An aromatic ring lies among the strands of this site, a phenylalanine with arginines on one side and a leucine-rich loop on the other. It belongs to our target, a host attachment protein from an unclassified Caballeronia, of which this sequence may be a single domain.

Target: MTAITWVLAADGRRARIFETRGLALDLQQVEDIRNPALQAADSIDKGRDSFAKALASFLEESRLRHRFDRLRLAVEPEFLGALRERLSSETLKLVYEARSNEVSNVNVQDARR

Starting binder, a 65-residue minibinder: DDEDEADARFAELIMEAIASLVRERVEELARRFGLSSRDRRRLAAALFARLSRQVRRMDRESRRR

A model of the two together, with the target as the first chain:
């Protein structure tokens, strides 16, 4: 009955995925991956893009297998753009943010009213 | 040393994710059960400490130790 939440912590070097369970937020580690392309790649940008592609593919496969219901991204800002470009629209719909933390921008949007 | 700085920044990403999970759960429980500000702070502190310990245990069990 409880929604399955995955948390992705990532930068261009490493990614860890945790699964939360129950009301007490118990964590299990799903993945802990270092970017293999940084050791072999001839450029840092290509290594980061290749890692973003691999992560996005893993998340898409996991979504299709119903491994998670919601996804929290805790991604270094410089890597976040590369990752978001690779995520499917279906996966992006499952991404969510803490709802209480957007107060500073809410009044700007409300000013349109 | 460069790897130590990168590892520290990555650890910070994990702690920020944990804090975000805790805030969400505390807000949900506060809404559901009408928690006071004091109870929200106590619950947040307890959950954060618990999850932080779980992550540290996972780190010790990895070969990075």
């Amino acid at each position: 009955m409880t929604a399955i939440t995955w948390v992705l912590a990532a930068d261009g070097r490493r990614a860890r995925i945790f699964e939360t369970r129950g009301l007490a937020l118990d964590l299990q580690q799903v993945e802990d991956i270092r970017n293999p392309a940084l050791q072999a790649a001839d450029s840092i940008d290509k290594g980061r893009d290749s890692f973003a592609k691999a992560l996005a593919s893993f998340l898409e496969e996991s979504r299709l297998r119903h491994r998670f219901d919601r996804l929290r991204l805790a991604v270094e800002p410089e890597f976040l753009g590369a990752l978001r470009e690779r995520l499917s629209s279906e996966t992006l719909k499952l991404v969510y943010e803490a709802r209480s933390n957007e107060v500073s921008n809410v009044n700007v949007q409300d000013a349109r009213r | 040393d460069d790897e130590d700085e990168a590892d520290a920044r990555f650890a910070e990403l994990i702690m920020e994710a944990i804090a975000s999970l805790v805030r969400e759960r505390v807000e949900e429980l506060a809404r559901r059960f009408g928690l006071s500000s004091r109870d929200r702070r106590r619950l947040a502190a307890a959950l954060f400490a618990r999850l932080s310990r779980q992550v540290r245990r996972m780190d010790r069990e990895s070969r990075r130790r």

Every structure and every change in binding here is a computer's prediction, not a measurement. Numbered positions always belong to the binder, while residues written like F18, that phenylalanine, belong to the target. The binder presents two helices: positions up to the low thirties lie on the first, and those from 47 onward on the second. Each variant is compared with the working design, the best so far.

## Variant 1

Q: If we swap L to S at position 21, L to V at position 51 and D to Q at position 59, does the binder hold on any differently?

A: Yes, it is predicted to lose hold. Serine gives up leucine's nonpolar contact with V7 for a hydrogen bond to R72, and glutamine loses the salt bridge to R16. Valine still touches L25 and L27, so the other swaps are likelier causes.

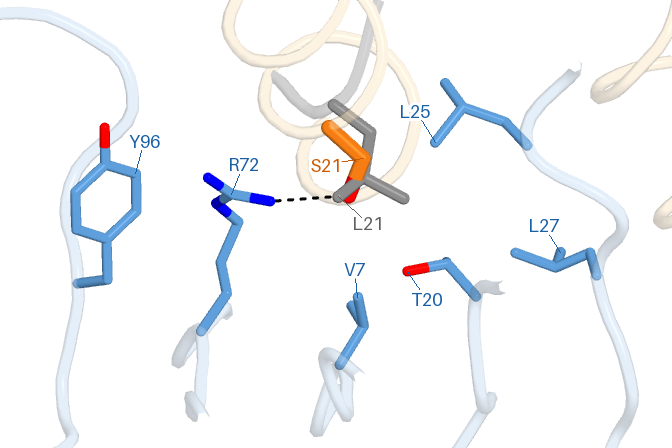
L to S at position 21 near V7 and R72, with the old side chain gray, the new one orange and target residues blue. The close-ups each come from a single predicted structure, whose polar contacts are dashed; the text follows the consensus of the predictions, so the two can differ.

## Variant 2

Q: Assume R to H at position 9, I to R at position 14 and Q to I at position 54. Is binding predicted to drop?

A: Yes, and steeply. Position 14 had rested against R16 and F18; now it brings a positive charge close to R16. Isoleucine at 54 cannot make glutamine's hydrogen bonds to D26 and the L27 backbone. Both changes plausibly hurt, while position 9 stays marginal.

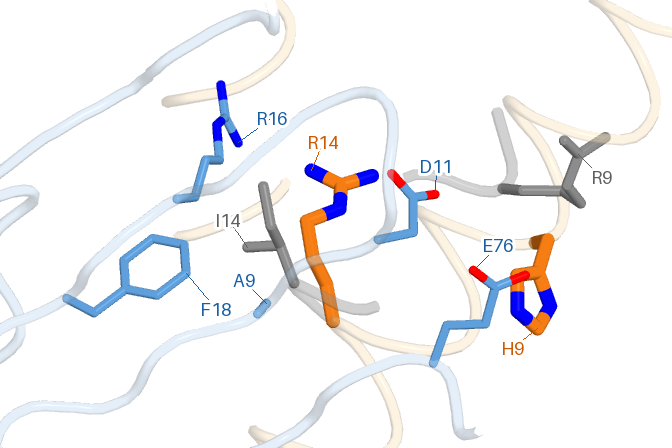
I to R at position 14 and R to H at position 9, with A9, D11, R16, F18 and E76.

## Variant 3

Q: Up, down or flat: binding after F to V at position 10 and R to L at position 25?

A: Down, in the prediction. The ring at 10 spread over A9, A10, D11, R14, A15 and R16, and the smaller valine misses D11 and A15. Leucine at 25 still meets L25 but cannot hydrogen-bond to the backbone of G22 and L23.

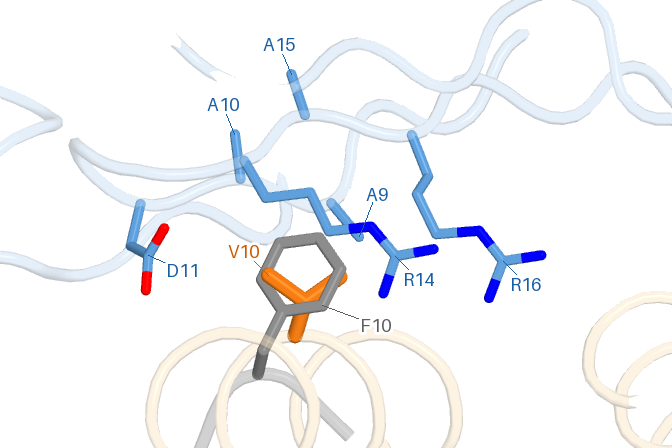
F to V at position 10, with A9 to D11 and R14 to R16.

## Variant 4

Q: Do L to F at position 21, E to D at position 24 and D to N at position 59 give better affinity?

A: No, predicted affinity is about equal. Phenylalanine adds T20 and L27 to its V7 contact. The shorter acid at 24 keeps R72 but loses R70 and Y96, and position 59 meets R16 through a hydrogen bond instead of a salt bridge. The binder shifts, and gains may offset losses.

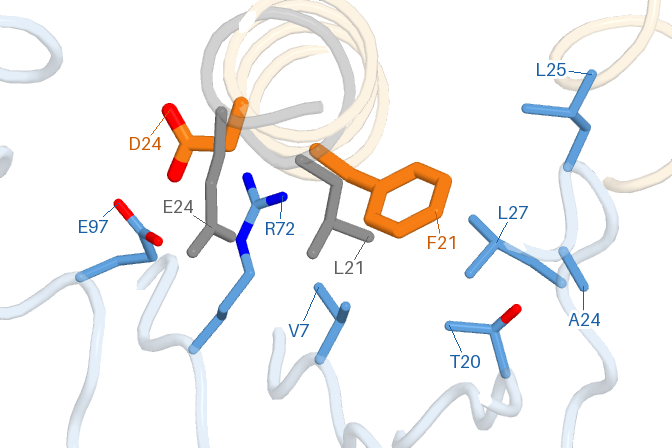
L to F at position 21 and E to D at position 24, with V7, T20, L27 and R72.

## Variant 5

Q: Could you tell me whether F to L at position 10, L to V at position 47 and V to D at position 55 improve affinity?

A: No, computed affinity drops. Aspartate at 55 gains a salt bridge to R16, and position 47 moves from A24 to L25. But leucine at 10 loses D11, A15 and R16, again suggesting that an aliphatic side chain covers this patch less well.

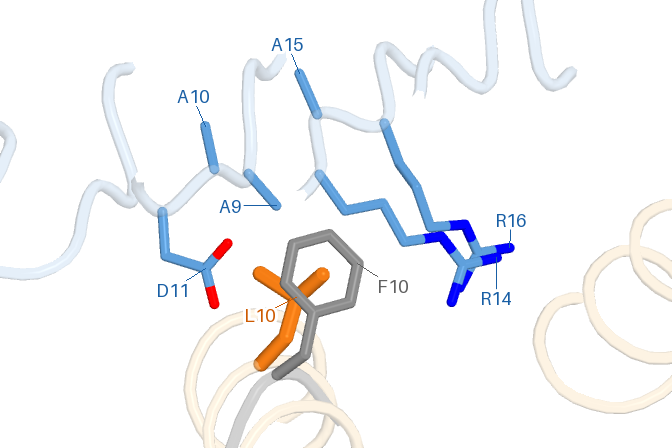
F to L at position 10, with A9 to D11 and R14 to R16.

## Variant 6

Q: With S to D at position 20 and R to E at position 31, does the binder's hold change?

A: Not really; it is modelled as much the same. Aspartate lies against R72 without serine's hydrogen bond, and position 31 has no lasting contact in either form. An acid beside an arginine need not bring a gain.

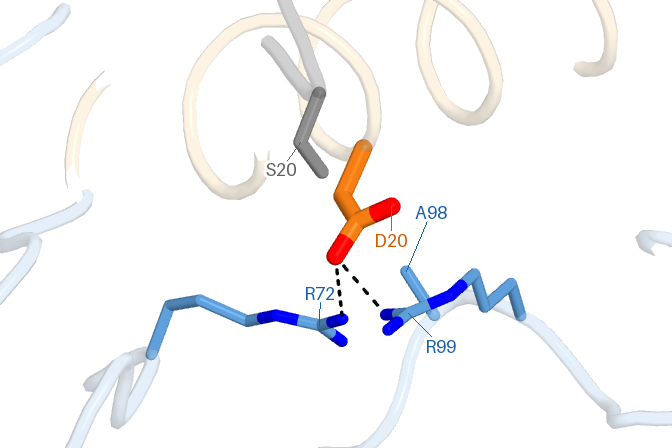
S to D at position 20, with R72, A98 and R99.

## Variant 7

Q: Suppose we introduce A to D at position 6, R to W at position 9 and L to F at position 47. Should binding fall?

A: Yes, it is predicted to fall. Position 6 gains a salt bridge to R13 but loses its backbone hydrogen bond there, and position 7 loses its own bridge to R13. Tryptophan only grazes D11 and E76, while position 47 trades A24 for L25.

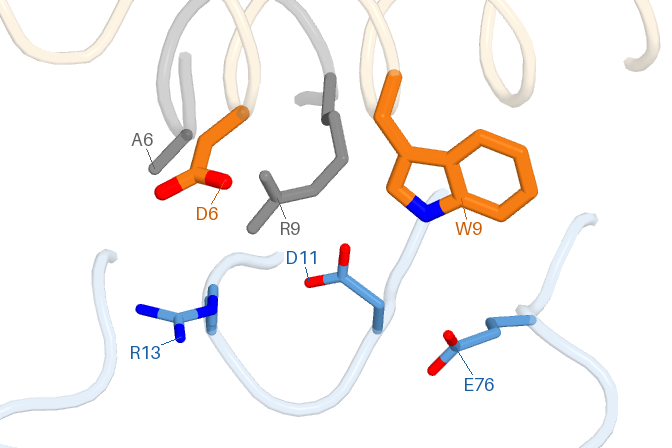
A to D at position 6 and R to W at position 9, with D11, R13 and E76.

## Variant 8

Q: Up, down or flat after L to I at position 13 and L to V at position 51?

A: Flat, as computed. Position 13 moves from E76 to A9 and D11, and valine keeps L25 and L27. Both positions seem to tolerate these modest nonpolar swaps.

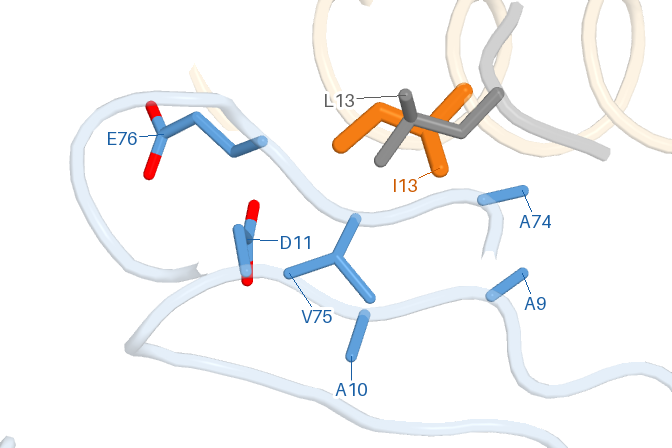
L to I at position 13, with A9, D11 and E76.

## Variant 9

Q: Do A to N at position 17, L to Y at position 21 and E to D at position 27 beat the working design?

A: No, predicted affinity is poorer. Asparagine hydrogen-bonds to R72 and touches A74, but tyrosine leaves V7 for T20 and R72, and position 27 loses S100. Position 25 also loses its contact with L25 and its bond to the L23 backbone, which may add to the cost.

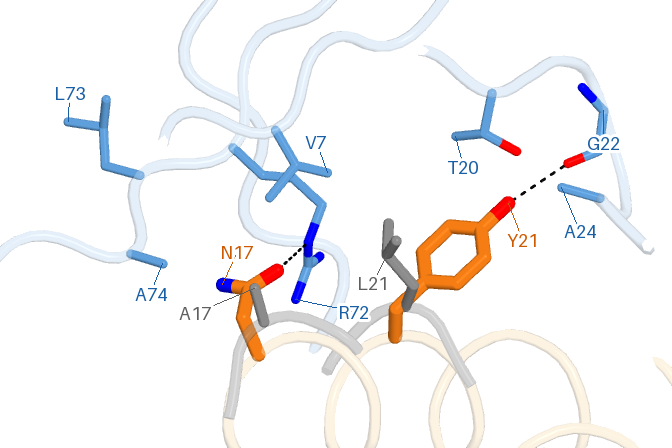
L to Y at position 21 and A to N at position 17, with V7, T20, R72 and A74.

## Variant 10

Q: Would you tell me whether R to K at position 25 and M to Q at position 58 improve affinity?

A: Yes, predicted affinity improves. Lysine keeps the bond to the G22 backbone and leaves L23 and L25 to hydrogen-bond with T20 and the A24 backbone. Glutamine trades methionine's contacts with F18, L27 and Q28 for a hydrogen bond to the Q29 backbone. Both offer donors to exposed backbone, which may explain the gain, though neither can be credited alone. Both swaps enter the working design.

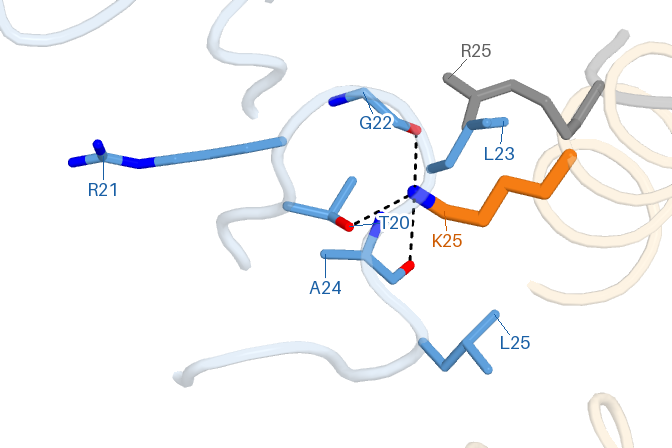
R to K at position 25, with the target's T20 to L25.

## Variant 11

Q: If we swap D to S at position 7 and V to F at position 55, is the hold any different?

A: Yes, the predicted hold weakens. Serine loses the salt bridge to R13. Phenylalanine lies against R16 and F18, but the backbone hydrogen bond from position 55 to R16 disappears, perhaps because the ring needs more room.

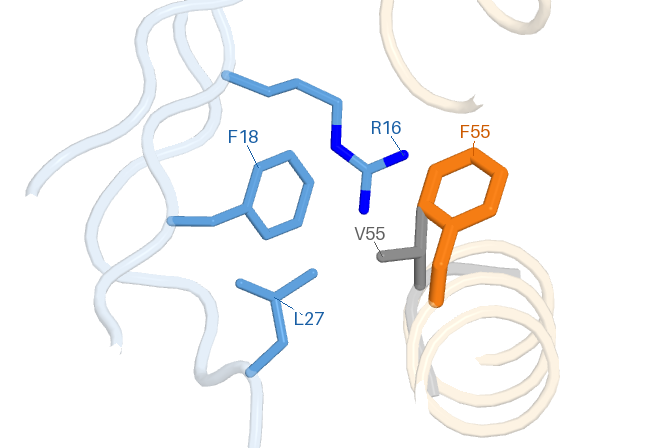
V to F at position 55, with R16, F18 and L27.

## Variant 12

Q: Assume A to D at position 6, K to L at position 25 and D to E at position 59. Is binding predicted to drop?

A: Yes, it is. Position 6 gains a salt bridge to R13, and position 59 now bridges R16 as well as R14. Yet leucine at 25 touches only L25, abandoning T20, G22 and A24. As in variant 3, the loop appears to prefer a hydrogen-bond donor.

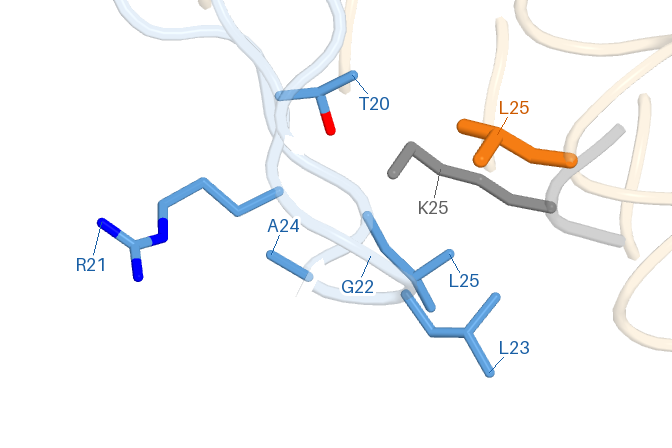
K to L at position 25, with the target's T20 to L25.

## Variant 13

Q: Up, down or flat after F to Y at position 10, E to S at position 24 and Q to E at position 58?

A: Down, by prediction. Tyrosine adds hydrogen bonds to the backbone of A9 and R16. However, serine forfeits the salt bridges to R70 and R72 and the bond to Y96, and glutamate loses the bond to the Q29 backbone. These losses could mask any benefit from tyrosine.

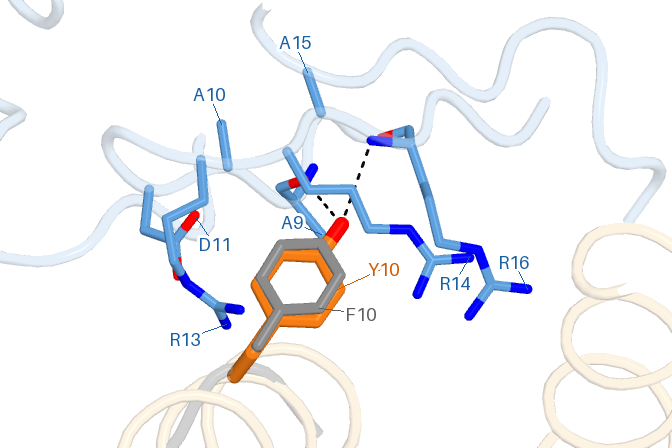
F to Y at position 10, with A9 to D11 and R13 to R16.

## Variant 14

Q: Do I to V at position 14, A to G at position 17 and V to A at position 55 give better affinity?

A: Yes, modelled affinity is better. Valine keeps A9 and adds F18, glycine only skims V7 and A74 as alanine did, and position 55 retains F18 and its backbone bond to R16. Smaller side chains may let the helices settle, but the contacts change too little to say. All three swaps are carried forward.

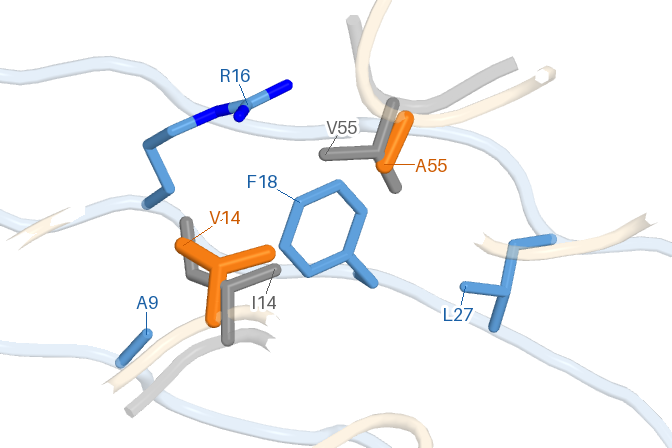
I to V at position 14 and V to A at position 55, with A9, R16, F18 and L27.

## Variant 15

Q: Can you tell me whether E to P at position 16, R to E at position 23 and Q to A at position 58 improve affinity?

A: No, expected affinity drops. Alanine loses Q28 and the hydrogen bonds that glutamine now makes to the backbone of L27 and Q29. Position 23 exchanges one like-charged neighbour, R99, for another, E102. Proline makes no lasting contact and may strain the first helix.

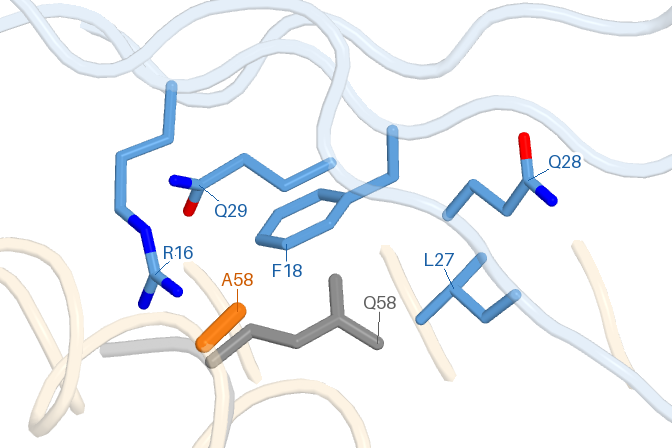
Q to A at position 58, with L27, Q28 and Q29.

## Variant 16

Q: With E to M at position 3, I to L at position 18 and Q to D at position 58, does the hold change?

A: Yes, it is predicted to loosen. Aspartate touches Q29 but cannot donate glutamine's hydrogen bonds. Leucine at 18 draws back from L27, and position 3 loses a faint contact with R13. Positions 50 and 54 also lose their links to D26.

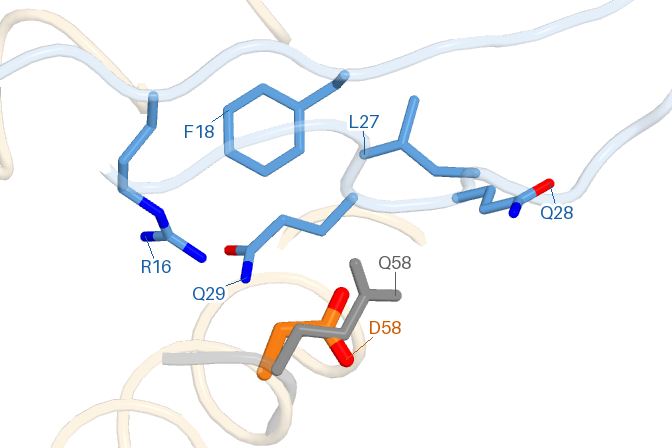
Q to D at position 58, with L27, Q28 and Q29.

## What this target wants

The best design is variant 14, predicted to bind better than the start, with a confidently modelled interface. It carries V at position 14, G at 17, K at 25, A at 55 and Q at 58.

Final binder: DDEDEADARFAELVMEGIASLVREKVEELARRFGLSSRDRRRLAAALFARLSRQARRQDRESRRR

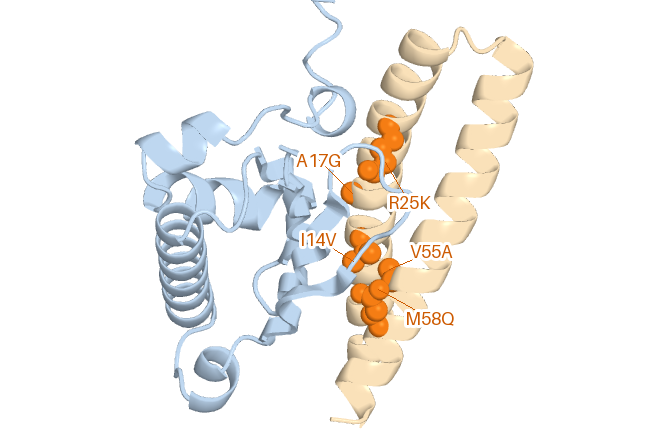
The final complex, with the target pale blue, the binder pale orange and side chains that differ from the start as orange spheres.

Since every variant combines swaps, the lessons for single positions are inferences. The predictions favor phenylalanine at position 10, spread over A9, A10 and R14 to R16, and small nonpolar side chains at 14 and 55 against F18. They favor hydrogen-bond donors facing exposed backbone: lysine at 25 and glutamine at 54 and 58. Acids at 7, 24 and 59 pair with R13, R70 and R72, and R14 respectively, while arginine at 50 meets D26 and nonpolar residues at 18, 47 and 51 cover L25 and L27.

The predictions discourage a positive charge at 14, a smaller aliphatic residue at 10, bulk at 55, and the loss of donors at 25, 54 or 58. Nor do they reward simply adding acids for this arginine-rich surface: the variants with new salt bridges from positions 6 and 55 are all predicted to bind less well.